The target was a DUF3892 domain-containing protein from Microbacteriaceae.

Target sequence: MADYAVTGVTKDDDGDIVEVCGPWGKVSLVTAVQLLRIGSTFYVPLKNNRRADITEVRGTNRPYLRTNWDGTTKNNLEELDPC

Starting antibody Fv, numbered sequentially along each chain: VH: EVQLQQSGPELVKPGASVKMSCKASGYTFTSYDMHWVKQKPGQGLEWIGYINPKKGKTKYNEKFKGKATLTSDKSSSTAYMELSSLTSEDSAVYYCARLEDTAYWGQGTLVTVSA VL: DIVMTQSPATLSVTPGDRVSLSCRASQSIGFMLHWYRQKSHESPRLLIKYAVLLASGIPSRFSGSGSGSDFTLSINSVEPEDVGVYYCQNVGRNQYTFGSGTKLEIK

The two are predicted to dock like this:
Amino acid sequence: MADYAVTGVTKDDDGDIVEVCGPWGKVSLVTAVQLLRIGSTFYVPLKNNRRADITEVRGTNRPYLRTNWDGTTKNNLEELDPC
Amino acid sequence: EVQLQQSGPELVKPGASVKMSCKASGYTFTSYDMHWVKQKPGQGLEWIGYINPKKGKTKYNEKFKGKATLTSDKSSSTAYMELSSLTSEDSAVYYCARLEDTAYWGQGTLVTVSA
Amino acid sequence: DIVMTQSPATLSVTPGDRVSLSCRASQSIGFMLHWYRQKSHESPRLLIKYAVLLASGIPSRFSGSGSGSDFTLSINSVEPEDVGVYYCQNVGRNQYTFGSGTKLEIK
């Protein structure tokens, strides 16, 4: 069971996240969702050894990814550098 | 349907260069890296490198730095690979491939280096 | 660079056998491994992505397992059309190196 730090994202022309990446490599959003569904974990590292876990959100048209609540309203994925 | 159509076979002399093409259709060319893979007759697959067509970013297997040069043309949805200073060791089939969630491979371009 | 070692080099089997093909990475690559089959005179075909995910259109007799540095491709009942060379590929650490291959033959 792998636990992957996410340090970057790729966005399409509409601003939607289509890939996530880290020191381990990169995966598409579709693949990340598949991996989450079988028990792998992804997270955004935060200050003070904290982390924001990444979860699948099943939207009306397609799934997307968000970080868990960390005491703010922001989605930490949206703030990451490009892959 | 996604298709990767590669240019035809090349018969070339040692010391020359060759440039081959890979035309993509059925998907947004700039959204995916294009990889190149070498296979000598009867041997295994060797990854050469990739190009990101949106920004032109490349990465090469160290073995192929100085041998292969990867470029692309967004307007024609075509990726290119040039091989320089050819020797008999460069005789192989060369594939272009999109190697993400669903892999798509071109049909291969045969390069034969012969005196 | 990460070296991918495949074993055995050649495997001769009878239809219906359960077979396992091994791939070892020289460093941990997590789940970042693909498996391909290449039939004679064809381009490679993706079978398993990210160590464990069955690729689209691939029969369920194929499965992948392992993580880190040791990976296995399994075929639970080999069929004659499974003849070919099987390659693992590291896709981690922005590297895309292939293993040496395992040739699967029918006795």
């Amino acid at each position: 069971m792998a636990d992957y730090a996410v340090t970057g994202v790729t966005k399409d022309d509409d601003g939607d996240i289509v890939e996530v990446c880290g020191p381990w490599g990169k995966v598409s959003l579709v693949t990340a969702v598949q991996l989450l569904r079988i028990g792998s974990t992804f997270y955004v590292p935060l200050k003070n050894n904290r982390r924001a876990d990444i979860t699948e959100v099943r939207g009306t048209n397609r799934p997307y990814l968000r970080t868990n609540w960390d005491g703010t309203t922001k989605n930490n994925l949206e703030e990451l550098d490009p892959c | 349907e996604v298709q990767l159509q590669q240019s035809g076979p090349e018969l070339v002399k040692p010391g020359a260069s060759v440039k081959m093409s890979c035309k993509a259709s059925g998907y947004t060319f700039t959204s995916y890296d294009m990889h190149w893979v070498k296979q000598k007759p009867g041997q295994g697959l060797e990854w050469i490198g990739y190009i990101n067509p949106k920004k032109g970013k490349t990465k090469y297997n160290e073995k192929f730095k100085g041998k292969a040069t990867l470029t692309s043309d967004k307007s024609s949805s075509t990726a290119y690979m040039e091989l320089s200073s050819l020797t008999s060791e460069d005789s192989a089939v060369y594939y272009c491939a999109r190697l993400e969630d669903t892999a798509y491979w071109g049909q291969g371009t045969l390069v034969t280096v012969s005196a | 660079d990460i070296v991918m070692t495949q074993s055995p080099a050649t495997l001769s089997v009878t239809p219906g056998d359960r077979v396992s093909l091994s791939c070892r990475a020289s460093q941990s690559i997590g789940f970042m491994l693909h498996w391909y089959r290449q039939k004679s005179h064809e381009s490679p075909r993706l079978l398993i992505k990210y160590a464990v995910l069955l690729a689209s259109g691939i029969p369920s007799r194929f499965s992948g397992s392992g993580s880190g540095s040791d990976f296995t491709l399994s075929i639970n009942s080999v069929e004659p059309e499974d003849v070919g060379v099987y390659y693992c590929q590291n896709v981690g650490r922005n590297q895309y190196t292939f293993g040496s291959g395992t040739k699967l033959e029918i006795k």

All structures and binding outcomes described here came from computational prediction, not from measurement.

The first round combined VH E100D with VL Y50D, and predicted binding was far weaker than for the starting design, which remained the baseline. VH Glu100 in CDR-H3 had sat close to the like charge of target Glu19, while VL Tyr50 in CDR-L2 had rested against target Val27 and Thr31. The variant could not be placed reliably. Aspartate kept the unfavorable charge at VH 100 and replaced a ring with a carboxylate beside a hydrophobic surface, a plausible cost.

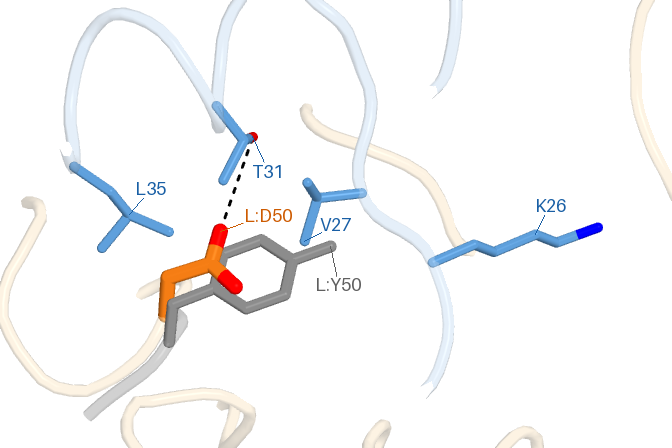
VL Y50D near target Lys26, Val27, Thr31 and Leu35, with the old side chain gray, the new one orange and target residues blue. Each close-up shows one of several predicted models, with close polar atoms joined by dashes; the text counts only contacts that most of the models share.

With VL Y50H and L53Y installed in round 2, the antibody was predicted to be a much poorer binder, and both were dropped. In the baseline, VL Tyr50 covered target Val27 and Thr31, and VL Leu53 met target Gln34 and Leu35. No convincing complex emerged. A smaller, more polar ring at 50 or a bulkier one at 53 could have spoiled the fit of CDR-L2.

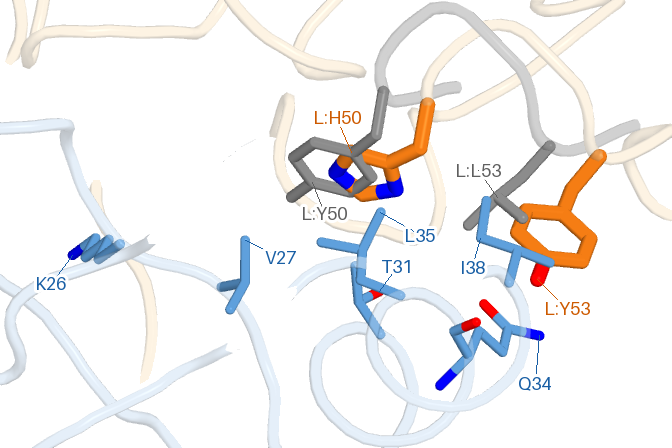
VL Y50H and L53Y among target Val27, Thr31, Gln34, Leu35 and Ile38.

Round 3 paired VL F31Y with L53G, and the computed effect on binding was strongly unfavorable. VL Phe31 in CDR-L1 had lain against target Ala2 and Tyr4. Tyrosine added only a hydroxyl there, whereas glycine removed the side chain that met target Gln34 and Leu35. With no dependable model of the complex, neither could be singled out, and the baseline stood.

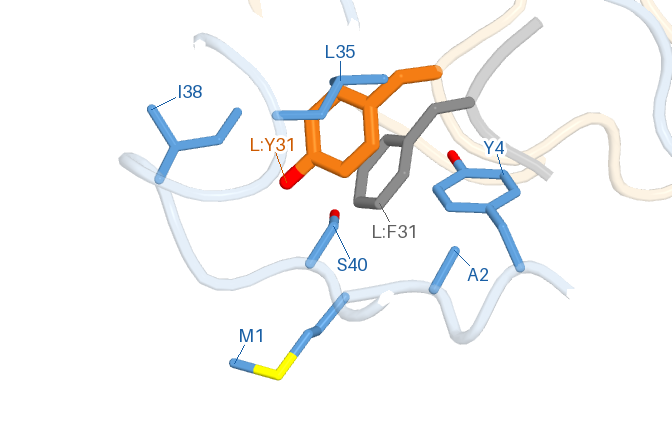
VL F31Y near target Met1, Ala2, Tyr4 and Leu35.

Next to the baseline, the round 4 variant, VH E100R with D101E, was predicted to bind better. Arg100 turned the repulsion with target Glu19 into a salt bridge, although it came near the positive charge of target Lys26. Glu101 kept the aspartate's hydrogen bonds to target Ser28 and Thr31 and, one carbon longer, also reached the Ser28 backbone. Elsewhere, VL Phe31 picked up target Phe42, and VL Val52 and Leu53 picked up target Ile38. The pair became the baseline.

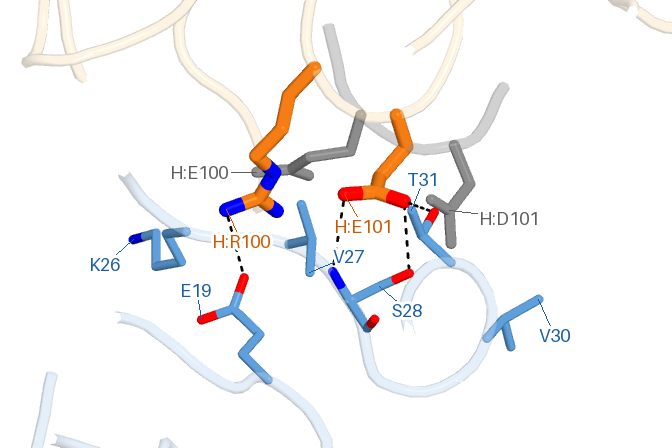
VH E100R and D101E with target Glu19, Lys26, Ser28 and Thr31.

In round 5, VL F31M, Y50D and L53F together seemed to diminish predicted affinity sharply and were discarded. The original side chains had covered a largely hydrophobic surface: Phe31 on target Tyr4, Trp24, Val27, Leu35 and Phe42, Tyr50 on target Val27 and Thr31, and Leu53 on target Gln34, Leu35 and Ile38. The variant found no trustworthy binding position. Having appeared in round 1 as well, Asp50 was a suspect, though it was never tested alone.

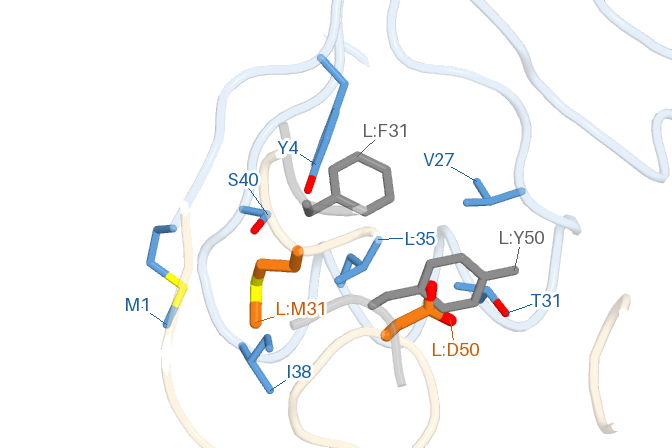
VL F31M and Y50D near target Tyr4, Val27, Thr31 and Leu35.

Round 6 made the single substitution VL F31E, which strengthened modelled binding and was carried forward. The ring's broad hydrophobic contact gave way to a polar network. Glu31 hydrogen-bonded to the backbone of target Met1 and Ala2 and to target Tyr4 and Ser40, while its own backbone also bonded to Tyr4. It lay against Met1 and Tyr4 too. These donors around the target's N-terminus probably suited a carboxylate well enough to offset VL Leu53 losing target Leu35 and Ile38.

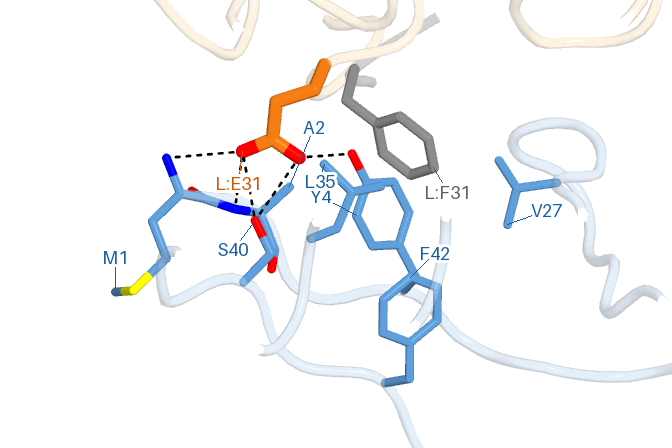
VL F31E with target Met1, Ala2, Tyr4 and Ser40.

Predicted binding after VL G30S and L53A, in round 7, was weaker, so neither was kept. Gly30 had only grazed target Ala2 and Tyr4, and serine settled against Tyr4, but Ala53 lost the leucine's contact with target Gln34. VH Asp33 gained a salt bridge to target Lys26, yet VH Glu101 loosened its hold on target Ser28 and VL Glu31 lost its bond to the target Ala2 backbone. Shortening residue 53 may have unsettled the wider interface.

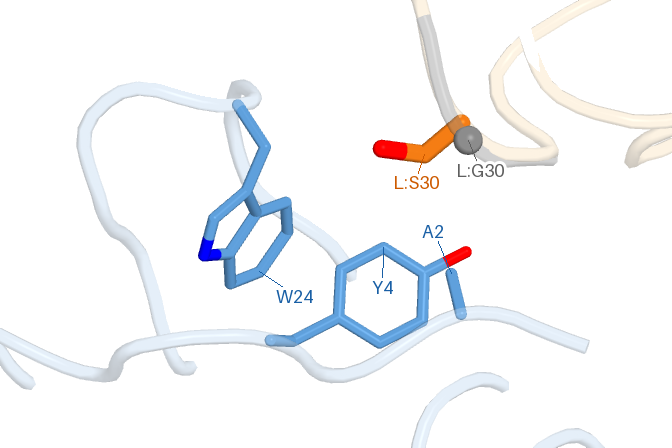
VL G30S beside target Ala2, Tyr4 and Trp24.

Round 8 installed VH D33S, VH R100N and VL V52E, giving an inferior binder in the prediction, and the baseline was retained. Ser33 in CDR-H1 gave up a marginal contact with target Lys26, and Asn100 lost the salt bridge to target Glu19. VL Glu52 still met target Ile38, but put a charge where valine had offered a hydrophobic match. VH Glu101 moved against target Thr31, while VL Glu31 again lost its bond to target Ala2. The three effects could not be separated.

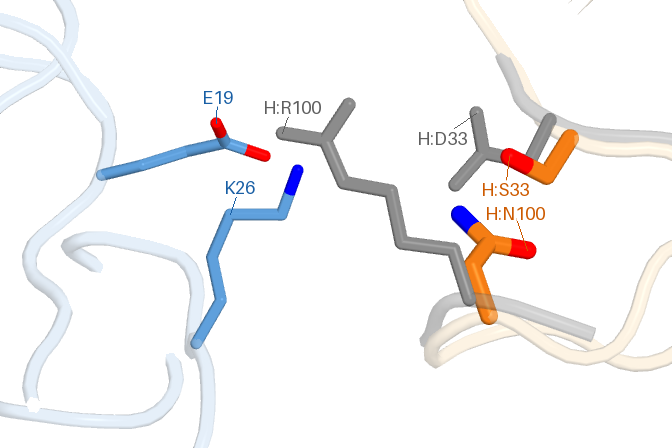
VH D33S and R100N near target Glu19 and Lys26.

For VH R100T alone, in round 9, the computed effect was essentially null, and the baseline kept arginine. Threonine made no lasting contact with the target, so the salt bridge to target Glu19 appeared dispensable. That suggested round 4 had profited from removing the repulsion, from VH Glu101, or from both, and that round 8 had suffered from more than a lost salt bridge.

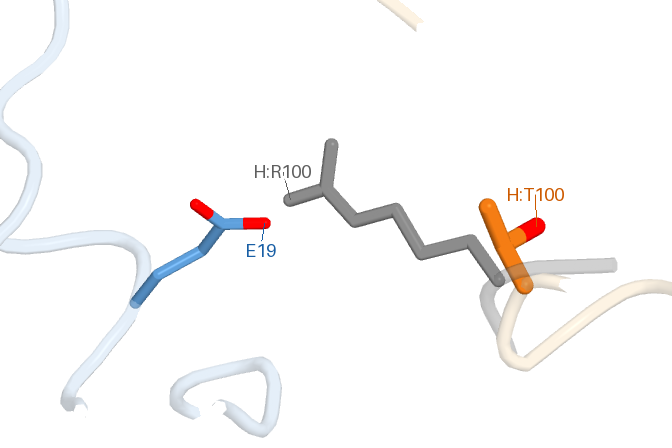
VH R100T near target Glu19.

Compared with the baseline, the round 10 variant, VH R100T with VL G92F, was expected to bind better. Thr100 again let go of target Glu19. In CDR-L3, where Gly92 had scarcely reached target Trp24, phenylalanine now lay against it. Since R100T alone had been neutral, the gain most likely came from covering the tryptophan, even though VH Glu101 fitted less closely to target Ser28 and VL Met32 lost target Val27. Both substitutions were carried forward.

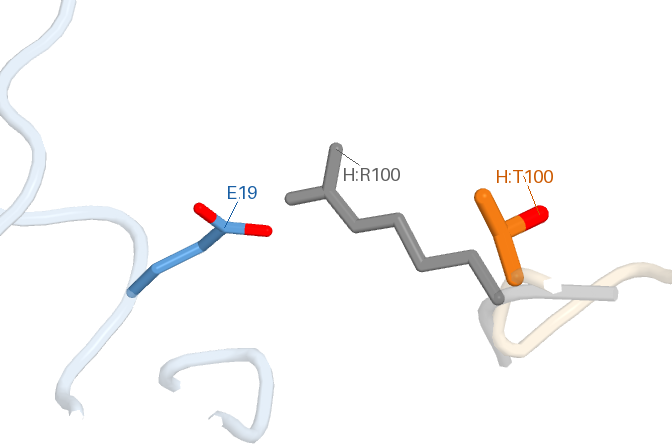
VH R100T in relation to target Glu19.

In round 11, VL G30K, K49R and N94W appeared to enhance predicted affinity, and all three entered the baseline. Each replaced a residue that had only skimmed the target. Lys30 lay along target Ala2 and Tyr4 and hydrogen-bonded to the target Asp3 backbone. Arg49, in the framework, donated hydrogen bonds to target Thr31 and Gln34. Trp94 in CDR-L3 spread over target Cys21, Gly25 and Lys26 and bonded to the target Gly22 backbone. VH Asp33 also paired with target Lys26, while VL Glu31 lost target Leu35 and VL Ser67 its bond to target Met1. Larger side chains seemed to fill unused space, though no one of them could take the credit.

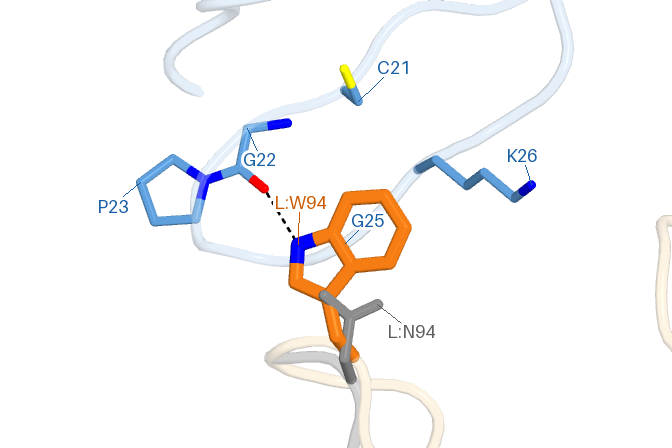
VL N94W with target Cys21, Gly22, Gly25 and Lys26.

Round 12 brought VL K30V and E31G, which strengthened modelled binding and were adopted. Val30 exchanged the lysine's contacts with target Ala2 and Asp3 for a seat against target Tyr4 and Trp24. Gly31 surrendered the glutamate's hydrogen bonds and merely brushed target Ala2 and Tyr4. VL Tyr50 gained target Leu35, and VL Val52 and Leu53 gained target Ile38, while VH Asp33 lost its salt bridge and VL Trp94 lost target Cys21 and Gly22. Removing bulk at 31 perhaps let CDR-L2 settle onto the target helix, with hydrophobic contact outweighing the polar losses.

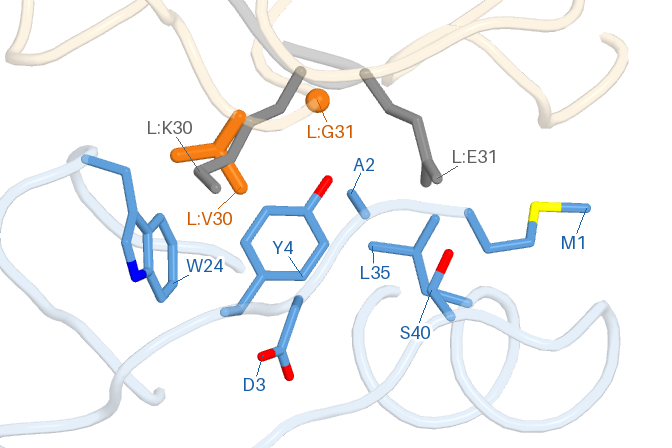
VL K30V and E31G near target Ala2, Asp3, Tyr4 and Trp24.

Predicted binding after VL Y50F and F92W, in round 13, was about the same, leaving the baseline unchanged. Phe50 covered target Val27, Thr31 and Leu35 just as tyrosine had, suggesting that the ring mattered more than the hydroxyl. Trp92 kept target Trp24 and extended to target Pro23, without evident benefit.

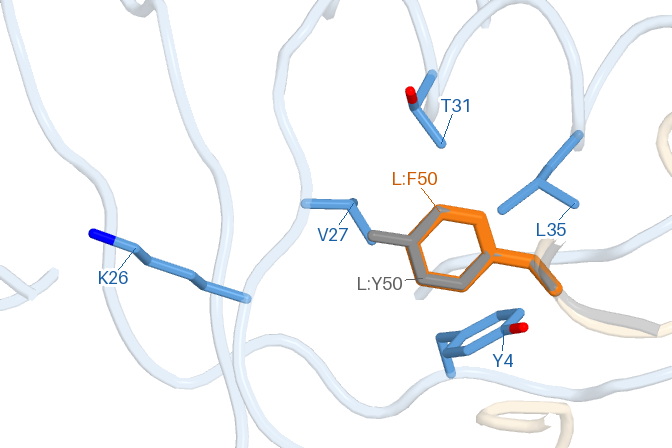
VL Y50F beside target Val27, Thr31 and Leu35.

With VL M32N and L53K installed in round 14, the antibody was computed to be a far inferior binder, and both were rejected. Met32 in CDR-L1 had leaned on target Trp24, and Leu53 on target Gln34, Leu35 and Ile38. No credible complex was obtained. Both substitutions put polar groups at largely hydrophobic contacts, where the cost of shedding water would probably go unrepaid.

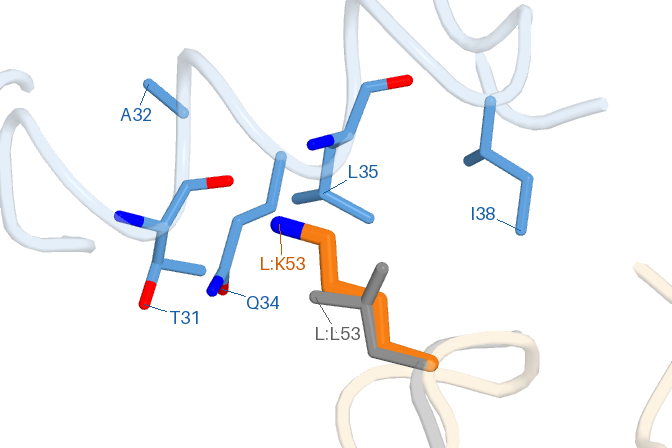
VL L53K, laid onto the earlier design's pose, near target Gln34, Leu35 and Ile38.

Round 15 combined VL Y50S and F92D, with a strongly unfavorable predicted effect, so the baseline stood. Ser50 kept only target Leu35, losing Val27 and Thr31, and Asp92 left target Trp24 to graze Pro23. VL Met32, Val91 and Arg93 found new contacts with target Val27, Trp24 and Pro23, respectively, but VL Arg49 and Leu53 lost target Gln34, and VH Glu101 eased away from target Ser28. Small polar side chains apparently could not stand in for the two rings.

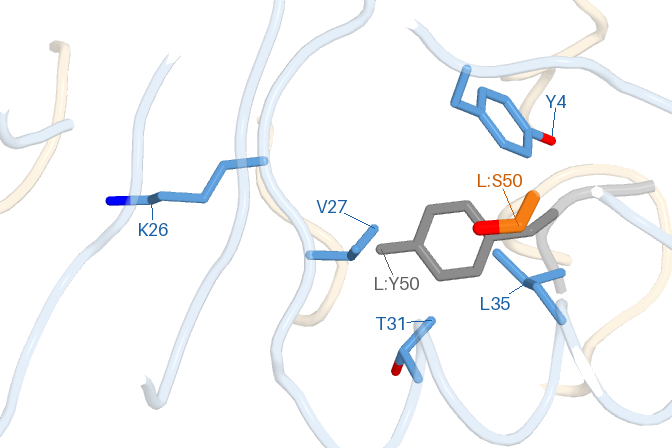
VL Y50S near target Val27, Thr31 and Leu35.

Next to the baseline, the VL F92I variant of round 16 was predicted to bind about equally well, and phenylalanine stayed. Isoleucine lay against target Trp24 as the ring had, implying that this position needed hydrophobic bulk and not necessarily aromatic stacking.

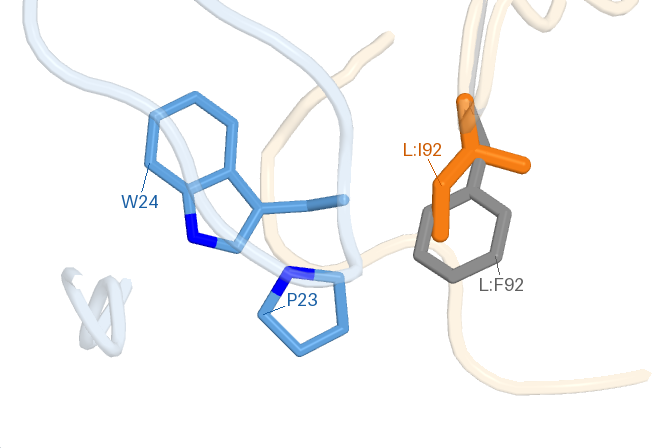
VL F92I beside target Pro23 and Trp24.

The best design overall was the round 12 variant, carrying VH E100T and D101E and VL G30V, F31G, K49R, G92F and N94W. It was predicted to bind far better than the starting antibody, with a confidently modelled interface.

Its sequence: VH: EVQLQQSGPELVKPGASVKMSCKASGYTFTSYDMHWVKQKPGQGLEWIGYINPKKGKTKYNEKFKGKATLTSDKSSSTAYMELSSLTSEDSAVYYCARLTETAYWGQGTLVTVSA VL: DIVMTQSPATLSVTPGDRVSLSCRASQSIVGMLHWYRQKSHESPRLLIRYAVLLASGIPSRFSGSGSGSDFTLSINSVEPEDVGVYYCQNVFRWQYTFGSGTKLEIK

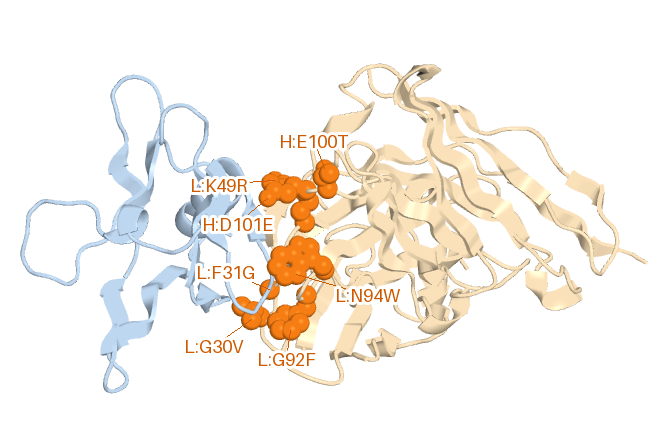
The whole final complex, with the target pale blue, the antibody pale orange and side chains that differ from the start as orange spheres.

Overall, the predictions favored a VL-dominated interface over two largely hydrophobic areas. Around target Trp24 they favored Val30, Met32 and a sizeable hydrophobic residue at VL 92, with VL Arg93 bonded backbone to backbone with Trp24 and VL Trp94 covering target Gly25 and Lys26. Along target Val27 and the helix bearing Thr31, Gln34, Leu35 and Ile38, they favored tyrosine or phenylalanine at VL 50 and aliphatic side chains at VL 52 and 53. The preferred polar anchors were VH Glu101, accepting hydrogen bonds from target Ser28 and Thr31, and VL Arg49, donating them to target Thr31 and Gln34. VL 31 did not need a ring: glutamate improved on phenylalanine, and glycine served alongside Val30. VH 100 needed no salt bridge, though an acid facing target Glu19 seemed best avoided. The predictions also argued against small polar or charged residues at VL 32, 50 and 92, a charge at VL 52, and replacing VL Leu53, with the caution that those substitutions were only ever tried in combination.